# Antibody variants against a hydrogenase maturation protease

Our target is a hydrogenase maturation protease from Halobacteroidaceae.

Target sequence: MSYRLAVIGLGDIRKQDKGVAIYLIEKLKVMFSEKLDISFINGGADGEDLFETLQSIQAEKVVILDTMRELIQPGELDYLIIKPTESKSLKELLMVTIGIFSDSWGKKLSTALSDKFYDILNKISNIIKDLLN

Starting antibody Fv: VH: QVQLQQSGPRLVRPSQTLSLTCAISGDSISSLEYLWSWIRQSPSRGLEWLGRTSLGLKPTNDYAVSVKSRITVNPDTSRNQFTLQLNSVTPEDTALYYCARIVRLVGRLIFDYWGQGTLVTVSS VL: QSALTQPASVSGSPGQSITISCTGTSSDVGYSDYVSWYQQHPDKAPKVLLYDVSKRASGVSSRFSGSKSGNTASLTISGLQAEDQADYHCSSLTTNNQWVFGGGTKLTVL

Predicted complex (target, then binder):
Amino acid sequence: MSYRLAVIGLGDIRKQDKGVAIYLIEKLKVMFSEKLDISFINGGADGEDLFETLQSIQAEKVVILDTMRELIQPGELDYLIIKPTESKSLKELLMVTIGIFSDSWGKKLSTALSDKFYDILNKISNIIKDLLN
Amino acid sequence: QVQLQQSGPRLVRPSQTLSLTCAISGDSISSLEYLWSWIRQSPSRGLEWLGRTSLGLKPTNDYAVSVKSRITVNPDTSRNQFTLQLNSVTPEDTALYYCARIVRLVGRLIFDYWGQGTLVTVSS
Amino acid sequence: QSALTQPASVSGSPGQSITISCTGTSSDVGYSDYVSWYQQHPDKAPKVLLYDVSKRASGVSSRFSGSKSGNTASLTISGLQAEDQADYHCSSLTTNNQWVFGGGTKLTVL
Repeated sequence: MSYRLAVIGLGDIRKQDKGVAIYLIEKLKVMFSEKLDISFINGGADGEDLFETLQSIQAEKVVILDTMRELIQPGELDYLIIKPTESKSLKELLMVTIGIFSDSWGKKLSTALSDKFYDILNKISNIIKDLLN
Repeated sequence: QVQLQQSGPRLVRPSQTLSLTCAISGDSISSLEYLWSWIRQSPSRGLEWLGRTSLGLKPTNDYAVSVKSRITVNPDTSRNQFTLQLNSVTPEDTALYYCARIVRLVGRLIFDYWGQGTLVTVSS
Repeated sequence: QSALTQPASVSGSPGQSITISCTGTSSDVGYSDYVSWYQQHPDKAPKVLLYDVSKRASGVSSRFSGSKSGNTASLTISGLQAEDQADYHCSSLTTNNQWVFGGGTKLTVL
């Protein structure tokens, strides 16, 4: 019931690059399929359910994957580290925000973000490995 | 219910520092969902975004270009509040000052809750 | 001087539709789909109506709609009501990741 790590992806696969966190979650779930103490969660398209998800998940650490078309260079990652003071079980929260190229309607990543997908996946995979140690 | 409660002086002399505080209730300043900002309003310039808390670890253009040499926006997690400091004020800084919450999740980037406003006059 | 241009005032009768324009440049409205609209009643803080050009914020009536063409965004209010009398502000992000606002439009309902 309790996890060492929960990875929550926020996004909308109908809006091109806004779906990247969901695609990442799907790949990460396969890559870490032997690890029973990691939970991978599709957190939805608009983030309104995130608070309820955080309340219901029992995890020591949480990583949230989000996207942003503005403020972060496309293809780059930005990190926000939070040490929660309101939860006795959650010890660390990390938000990874992925800069995106396009959020138009469409069910595929833009070519530009698709070309960077596996580099992003590798960076997030390494973060997961570091948090499990 | 989230509330943003502003405090600070209403009269500041030219060349001094304008300092305002925005206290947050019903939410945490450390929430991953939000950024926290200052916006001012004057008859001649309308609404002007001044600055916000940092997005994350990387530099993110946290301040408006027009004031970035004079402004600091500082979070205070222990008091669940954030401050505006605007140095070297002139009468042109006379305005109604608001603090406001920015929704950052899924890149929404809107100002969804605002403080009550503080009218600040910069005058001798 | 506001970065985005709005008409200073508009007026309409109850039941009519009106449109408020917000004109910028290729470095803001023409660049960014982060265009938002705010309603401000006298002595009150602004309240978000629309974001991402055309998406309504929670609880906002379907009478409010938005669009963008080139460097101009538009807010349309259909079925005008007395309580729509307020100031309306547009905003956009710029190529330099700055929020900029229009000068505001006073809507009078007669």

Every structure and binding change we discuss is a computer prediction, not an experimental observation.

## The light-chain loops

We begin with L:K55Y in CDR-L2. (H: and L: mark the antibody's chains, each numbered sequentially; target residues have no prefix.) The lysine sits near another positive charge, the target's K15.

Predicted affinity falls sharply, and the mutant cannot be placed reliably on the target. Removing a repulsion would ordinarily help, so the contacts leave this unexplained. The starting design remains the parent sequence, our best so far.

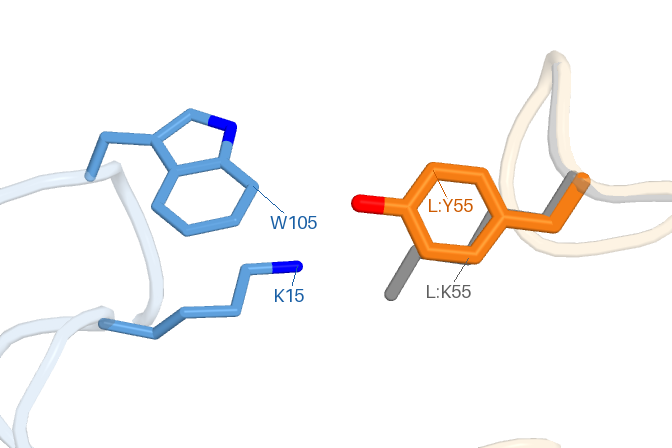
L:K55Y is overlaid on the parent's pose near K15 and W105, with the old side chain gray, the new one orange and target residues blue. In every panel, a dashed line is a polar contact in that particular model; the text follows the consensus of the predictions, so the two can differ.

Next is L:N97D in CDR-L3, where the asparagine rests against L71 and hydrogen-bonds to its backbone. This mutant comes out far behind in the prediction, with no trustworthy binding geometry. Aspartate has nearly the same shape, so we might suspect its negative charge, close to the acidic E70.

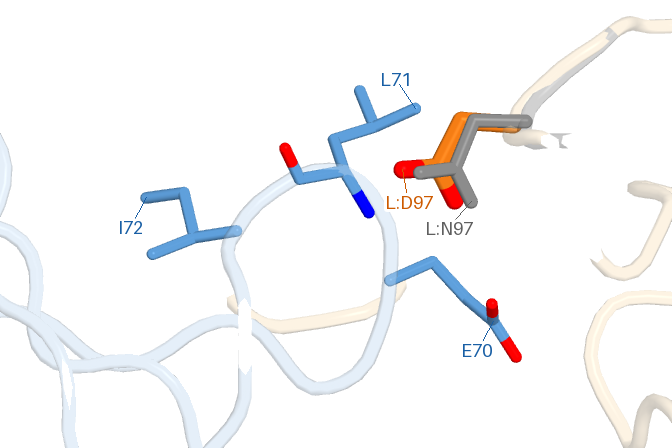
L:N97D is placed on the parent's pose beside E70, L71 and I72.

## The target's Y79 strand and D103 loop

Now take H:L57N + L:D33S. The CDR-H2 leucine lies against Y79, and their backbones share a hydrogen bond. The CDR-L1 aspartate sits near the similarly charged D103.

The pair is predicted to improve binding and enters the parent sequence. H:N57 keeps the leucine's contacts, adds a side-chain hydrogen bond to the Y79 backbone, and bonds to D78 through its own backbone. L:S33 trades repulsion for a hydrogen bond to D103. Elsewhere, H:L32 reaches I82 and L:S32 bonds to E70. Both swaps make chemical sense, but we cannot divide the credit.

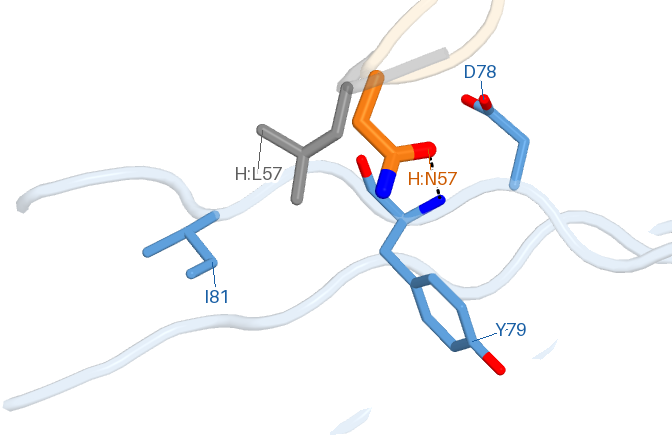
H:L57N is shown with D78, Y79 and I81.

## CDR-H3 and its neighbors

In H:R104I + H:G107T, we replace an arginine that hydrogen-bonds to T97 and a glycine that grazes D66 and T67. The mutant is expected to be a much weaker binder, and its position on the target is uncertain. The cause could be the missing hydrogen bond, crowding where glycine left room, or both.

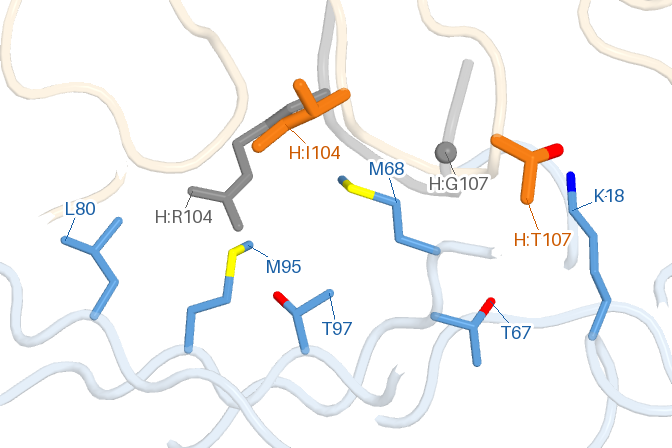
H:R104I + H:G107T is overlaid on the parent's pose among K18, T67, M68, L80, M95 and T97.

What about H:V106I? The valine nestles against L10 and D46 while its backbone hydrogen-bonds to K18 and D66. Predicted affinity falls steeply. Isoleucine reaches A45 as well, but the K18 bond disappears. Perhaps even one extra carbon nudges the loop's backbone out of position.

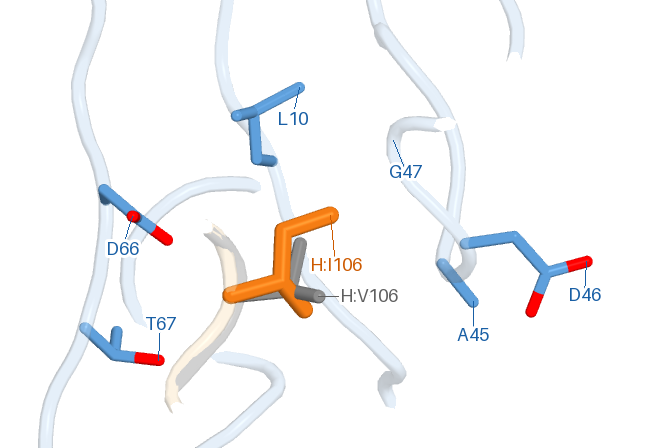
H:V106I appears with L10, A45, D46, G47, D66 and T67.

H:L109V + L:Y31H spans both chains. The leucine touches M68, E70 and L71, and the CDR-L1 tyrosine leans on E70. Together, the swaps are predicted to impair binding.

Valine retains only L71, while histidine stays against E70 and adds a backbone hydrogen bond to R69. H:R104 also meets M68, and the L:S33 backbone bonds to E70. Valine's shorter reach may outweigh those gains, though neither swap is tested alone.

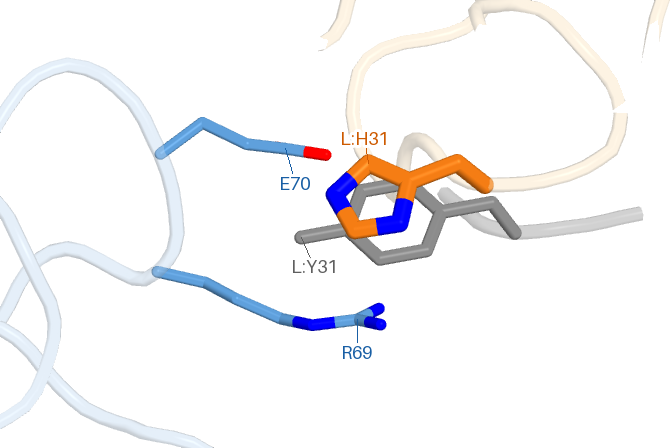
L:Y31H is shown beside R69 and E70.

## Around the target's E70 and L71

With L:N97G, we return to the asparagine that touches L71 and bonds to its backbone. Predicted affinity rises, and glycine joins the parent sequence.

It only brushes E70 and L71. Hydrogen bonds also vanish between the H:N57 backbone and D78, and between L:Y34 and the R69 backbone, so the contacts do not explain the gain. Apparently the asparagine's bond is dispensable, which fits charge being the trouble with aspartate. Glycine may let the loop bend more comfortably.

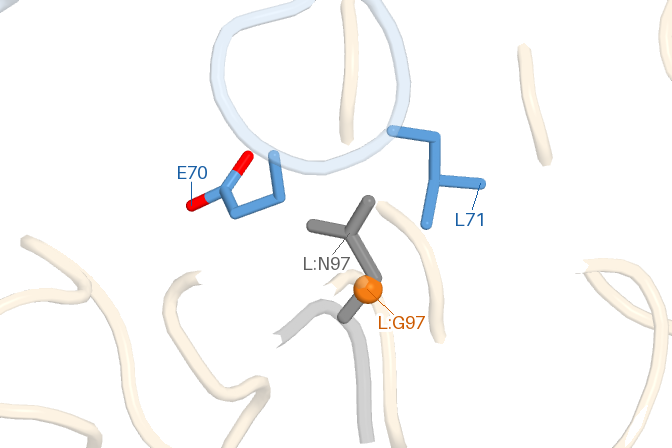
L:N97G appears next to E70 and L71.

In L:S32N + L:L93E, both old residues meet E70, serine through a hydrogen bond and leucine through close packing. The prediction puts this mutant far behind and gives no dependable arrangement of the complex. Glutamate beside E70 plausibly brings repulsion, although the larger asparagine could contribute too.

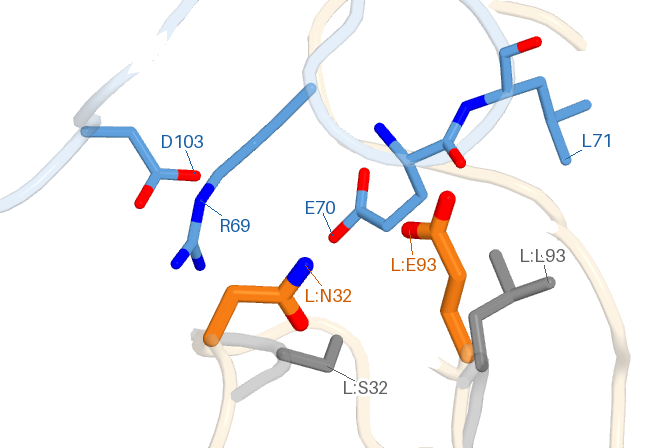
L:S32N + L:L93E is laid onto the parent's pose with R69, E70, L71 and D103.

## Across the heavy-chain face

Consider H:G56I in CDR-H2, where the glycine backbone hydrogen-bonds to D78. The swap is predicted to impair binding severely. Isoleucine reaches L80 but loses that bond, and H:L55 leaves M68, even as H:N57 gains contact with D78. A branched side chain probably distorts a turn suited to glycine.

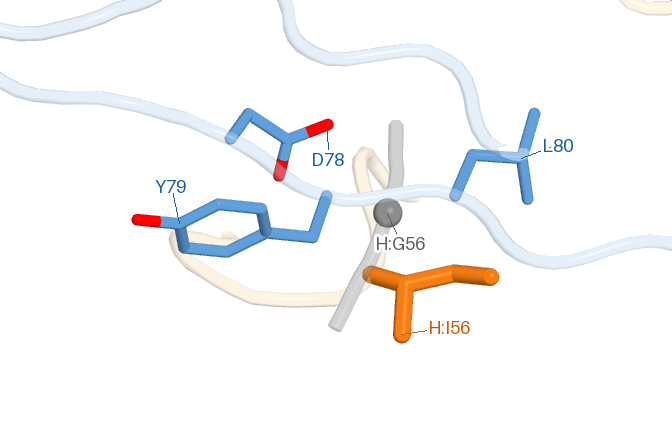
H:G56I is shown with D78, Y79 and L80.

H:V106R revisits the valine that sits against L10 and D46, its backbone bonded to K18 and D66. We get a large fall in predicted affinity.

Arginine keeps the packing, extends it to A45 and hydrogen-bonds to the backbones of G43, G44 and A45. L:Y34 regains its R69 bond, but H:L32 loses I64. As with isoleucine here, the K18 bond goes, suggesting that larger side chains displace the backbone.

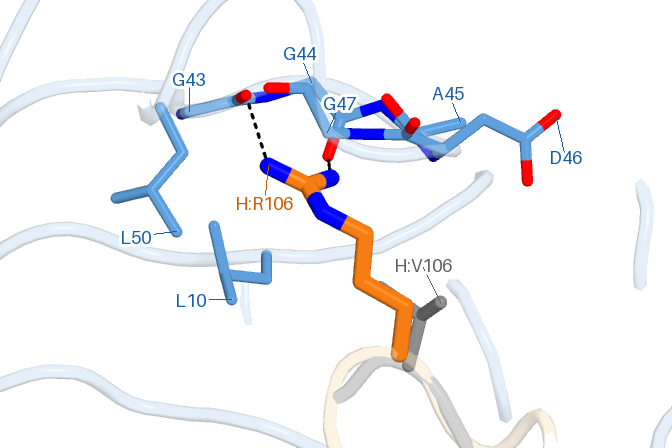
H:V106R appears among L10, G43, G44, A45, D46, G47 and L50.

Moving to CDR-H1, H:L35T replaces a leucine with only glancing contact to L71. This mutant is expected to bind far more weakly, and no reliable pose emerges. So little target contact hardly explains that; the leucine may instead support the antibody's own loops.

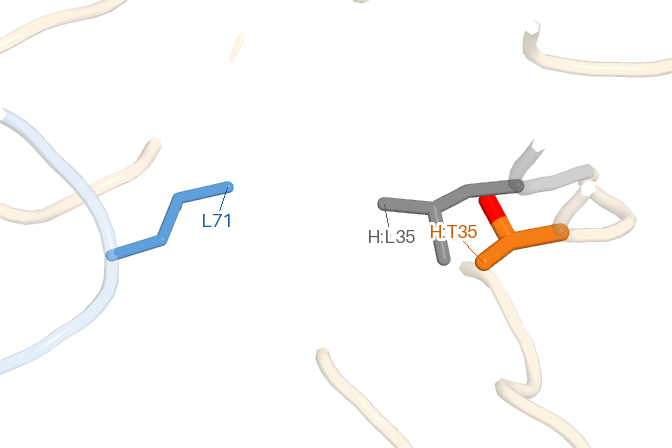
H:L35T is superimposed on the parent's pose near L71.

H:L55F changes a CDR-H2 leucine lying against M68, I72 and D78. It comes out far behind in the prediction. Phenylalanine keeps M68 and I72 and reaches L71 and T97, but leaves D78, while H:L32 loses I64. The ring may be bulky enough to shift the surrounding fit.

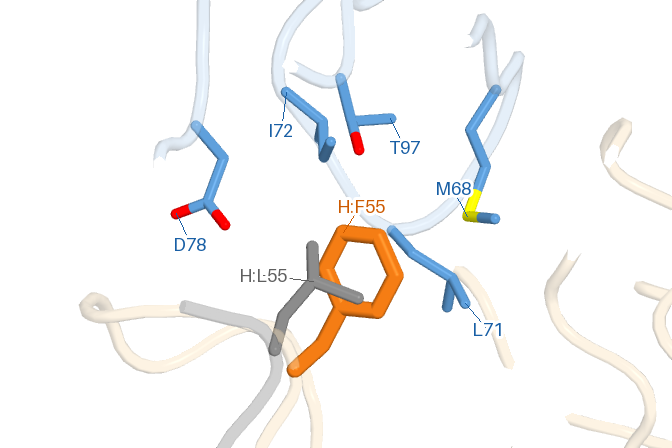
H:L55F is shown with M68, L71, I72, D78 and T97.

Now H:S31E, at a CDR-H1 serine that just skims I82. Predicted affinity falls a long way. Glutamate likewise only skims I82, but distant contacts change: L:Y34 bonds to the R69 backbone, L:D52 forms salt bridges with K15 and K18, and H:V106 loses its K18 bond. That loss may matter, though nothing local explains it.

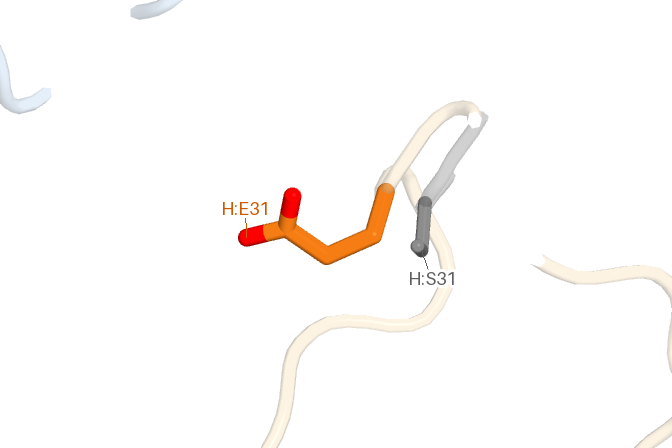
H:S31E is shown with no target residue close enough to draw.

Next door, H:L32Y replaces a leucine that contacts the hydrophobic I64, I82, L93 and M95. The mutant is expected to be a stronger binder and becomes the parent sequence. Tyrosine keeps those strand contacts and extends to the helical L50 and L54, while H:K58 settles against D78. The ring probably covers this broad nonpolar patch more fully.

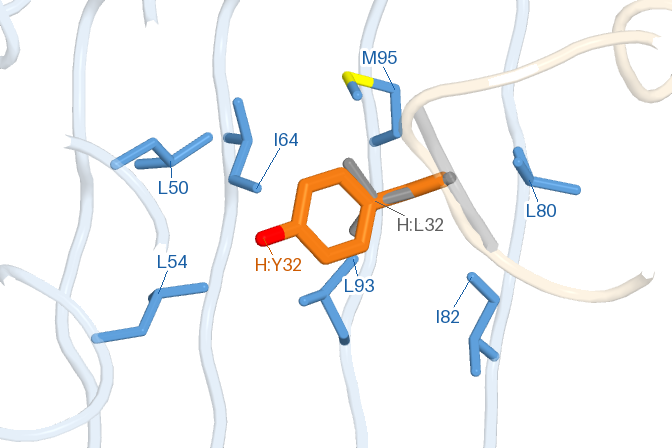
H:L32Y appears among L50, L54, I64, L80, I82, L93 and M95.

In CDR-H2, H:K58P replaces a lysine that forms a salt bridge with E76, lies along L77 and D78, and bonds to D78 through its backbone. The swap is predicted to impair binding greatly.

Proline makes no lasting target contact, H:N57 loses its hydrogen bonds to Y79, and H:L55 shifts from D78 to L71. A new salt bridge from H:R104 to D78 apparently cannot compensate. Lacking both the charge and a backbone NH, proline likely disrupts the pairing with this strand.

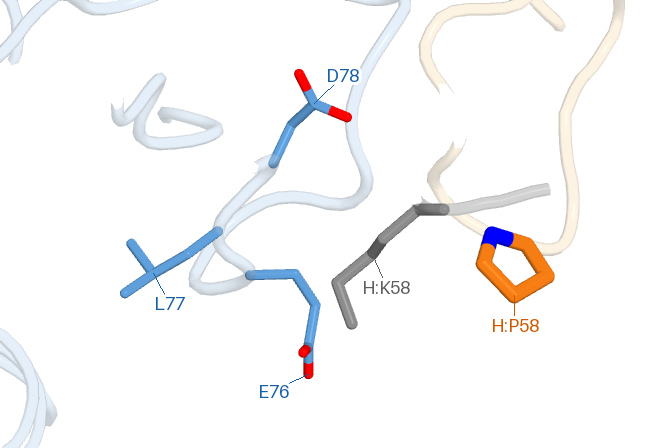
H:K58P is shown beside E76, L77 and D78.

## The whole interface

The best design carries H:L32Y + H:L57N + L:D33S + L:N97G, and it comes out far ahead of the start in the prediction.

Its sequence: VH: QVQLQQSGPRLVRPSQTLSLTCAISGDSISSYEYLWSWIRQSPSRGLEWLGRTSLGNKPTNDYAVSVKSRITVNPDTSRNQFTLQLNSVTPEDTALYYCARIVRLVGRLIFDYWGQGTLVTVSS VL: QSALTQPASVSGSPGQSITISCTGTSSDVGYSSYVSWYQQHPDKAPKVLLYDVSKRASGVSSRFSGSKSGNTASLTISGLQAEDQADYHCSSLTTNGQWVFGGGTKLTVL

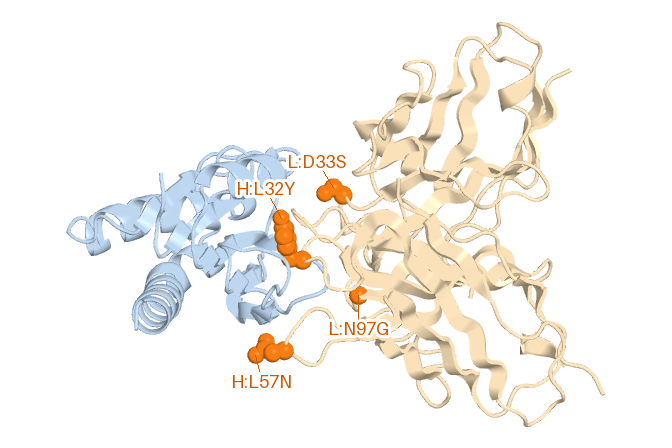
The final complex has the target in pale blue, the antibody in pale orange and side chains that differ from the start as orange spheres.

So what does this target want? On the heavy chain, the predictions favor tyrosine at H:32, spanning the hydrophobic patch from L50 to M95. Along the E76 to Y79 strand, they favor flexible H:G56, hydrogen-bonding H:N57 and positive H:K58. Leucines at H:55 and H:109 suit the surface around M68, H:R104 supplies a bond to T97, and compact H:V106 keeps its backbone within reach of K18 and D66.

On the light chain, they favor small, uncharged residues near the acidic E70 and D103: serines at L:32 and L:33, and glycine at L:97. Preferences drawn from paired swaps are less certain.

The predictions argue against negative charge near E70, extra bulk at H:55, H:56 or H:106, and proline at H:58. They also favor keeping H:S31, H:L35 and L:K55, whose importance the target contacts alone would not reveal.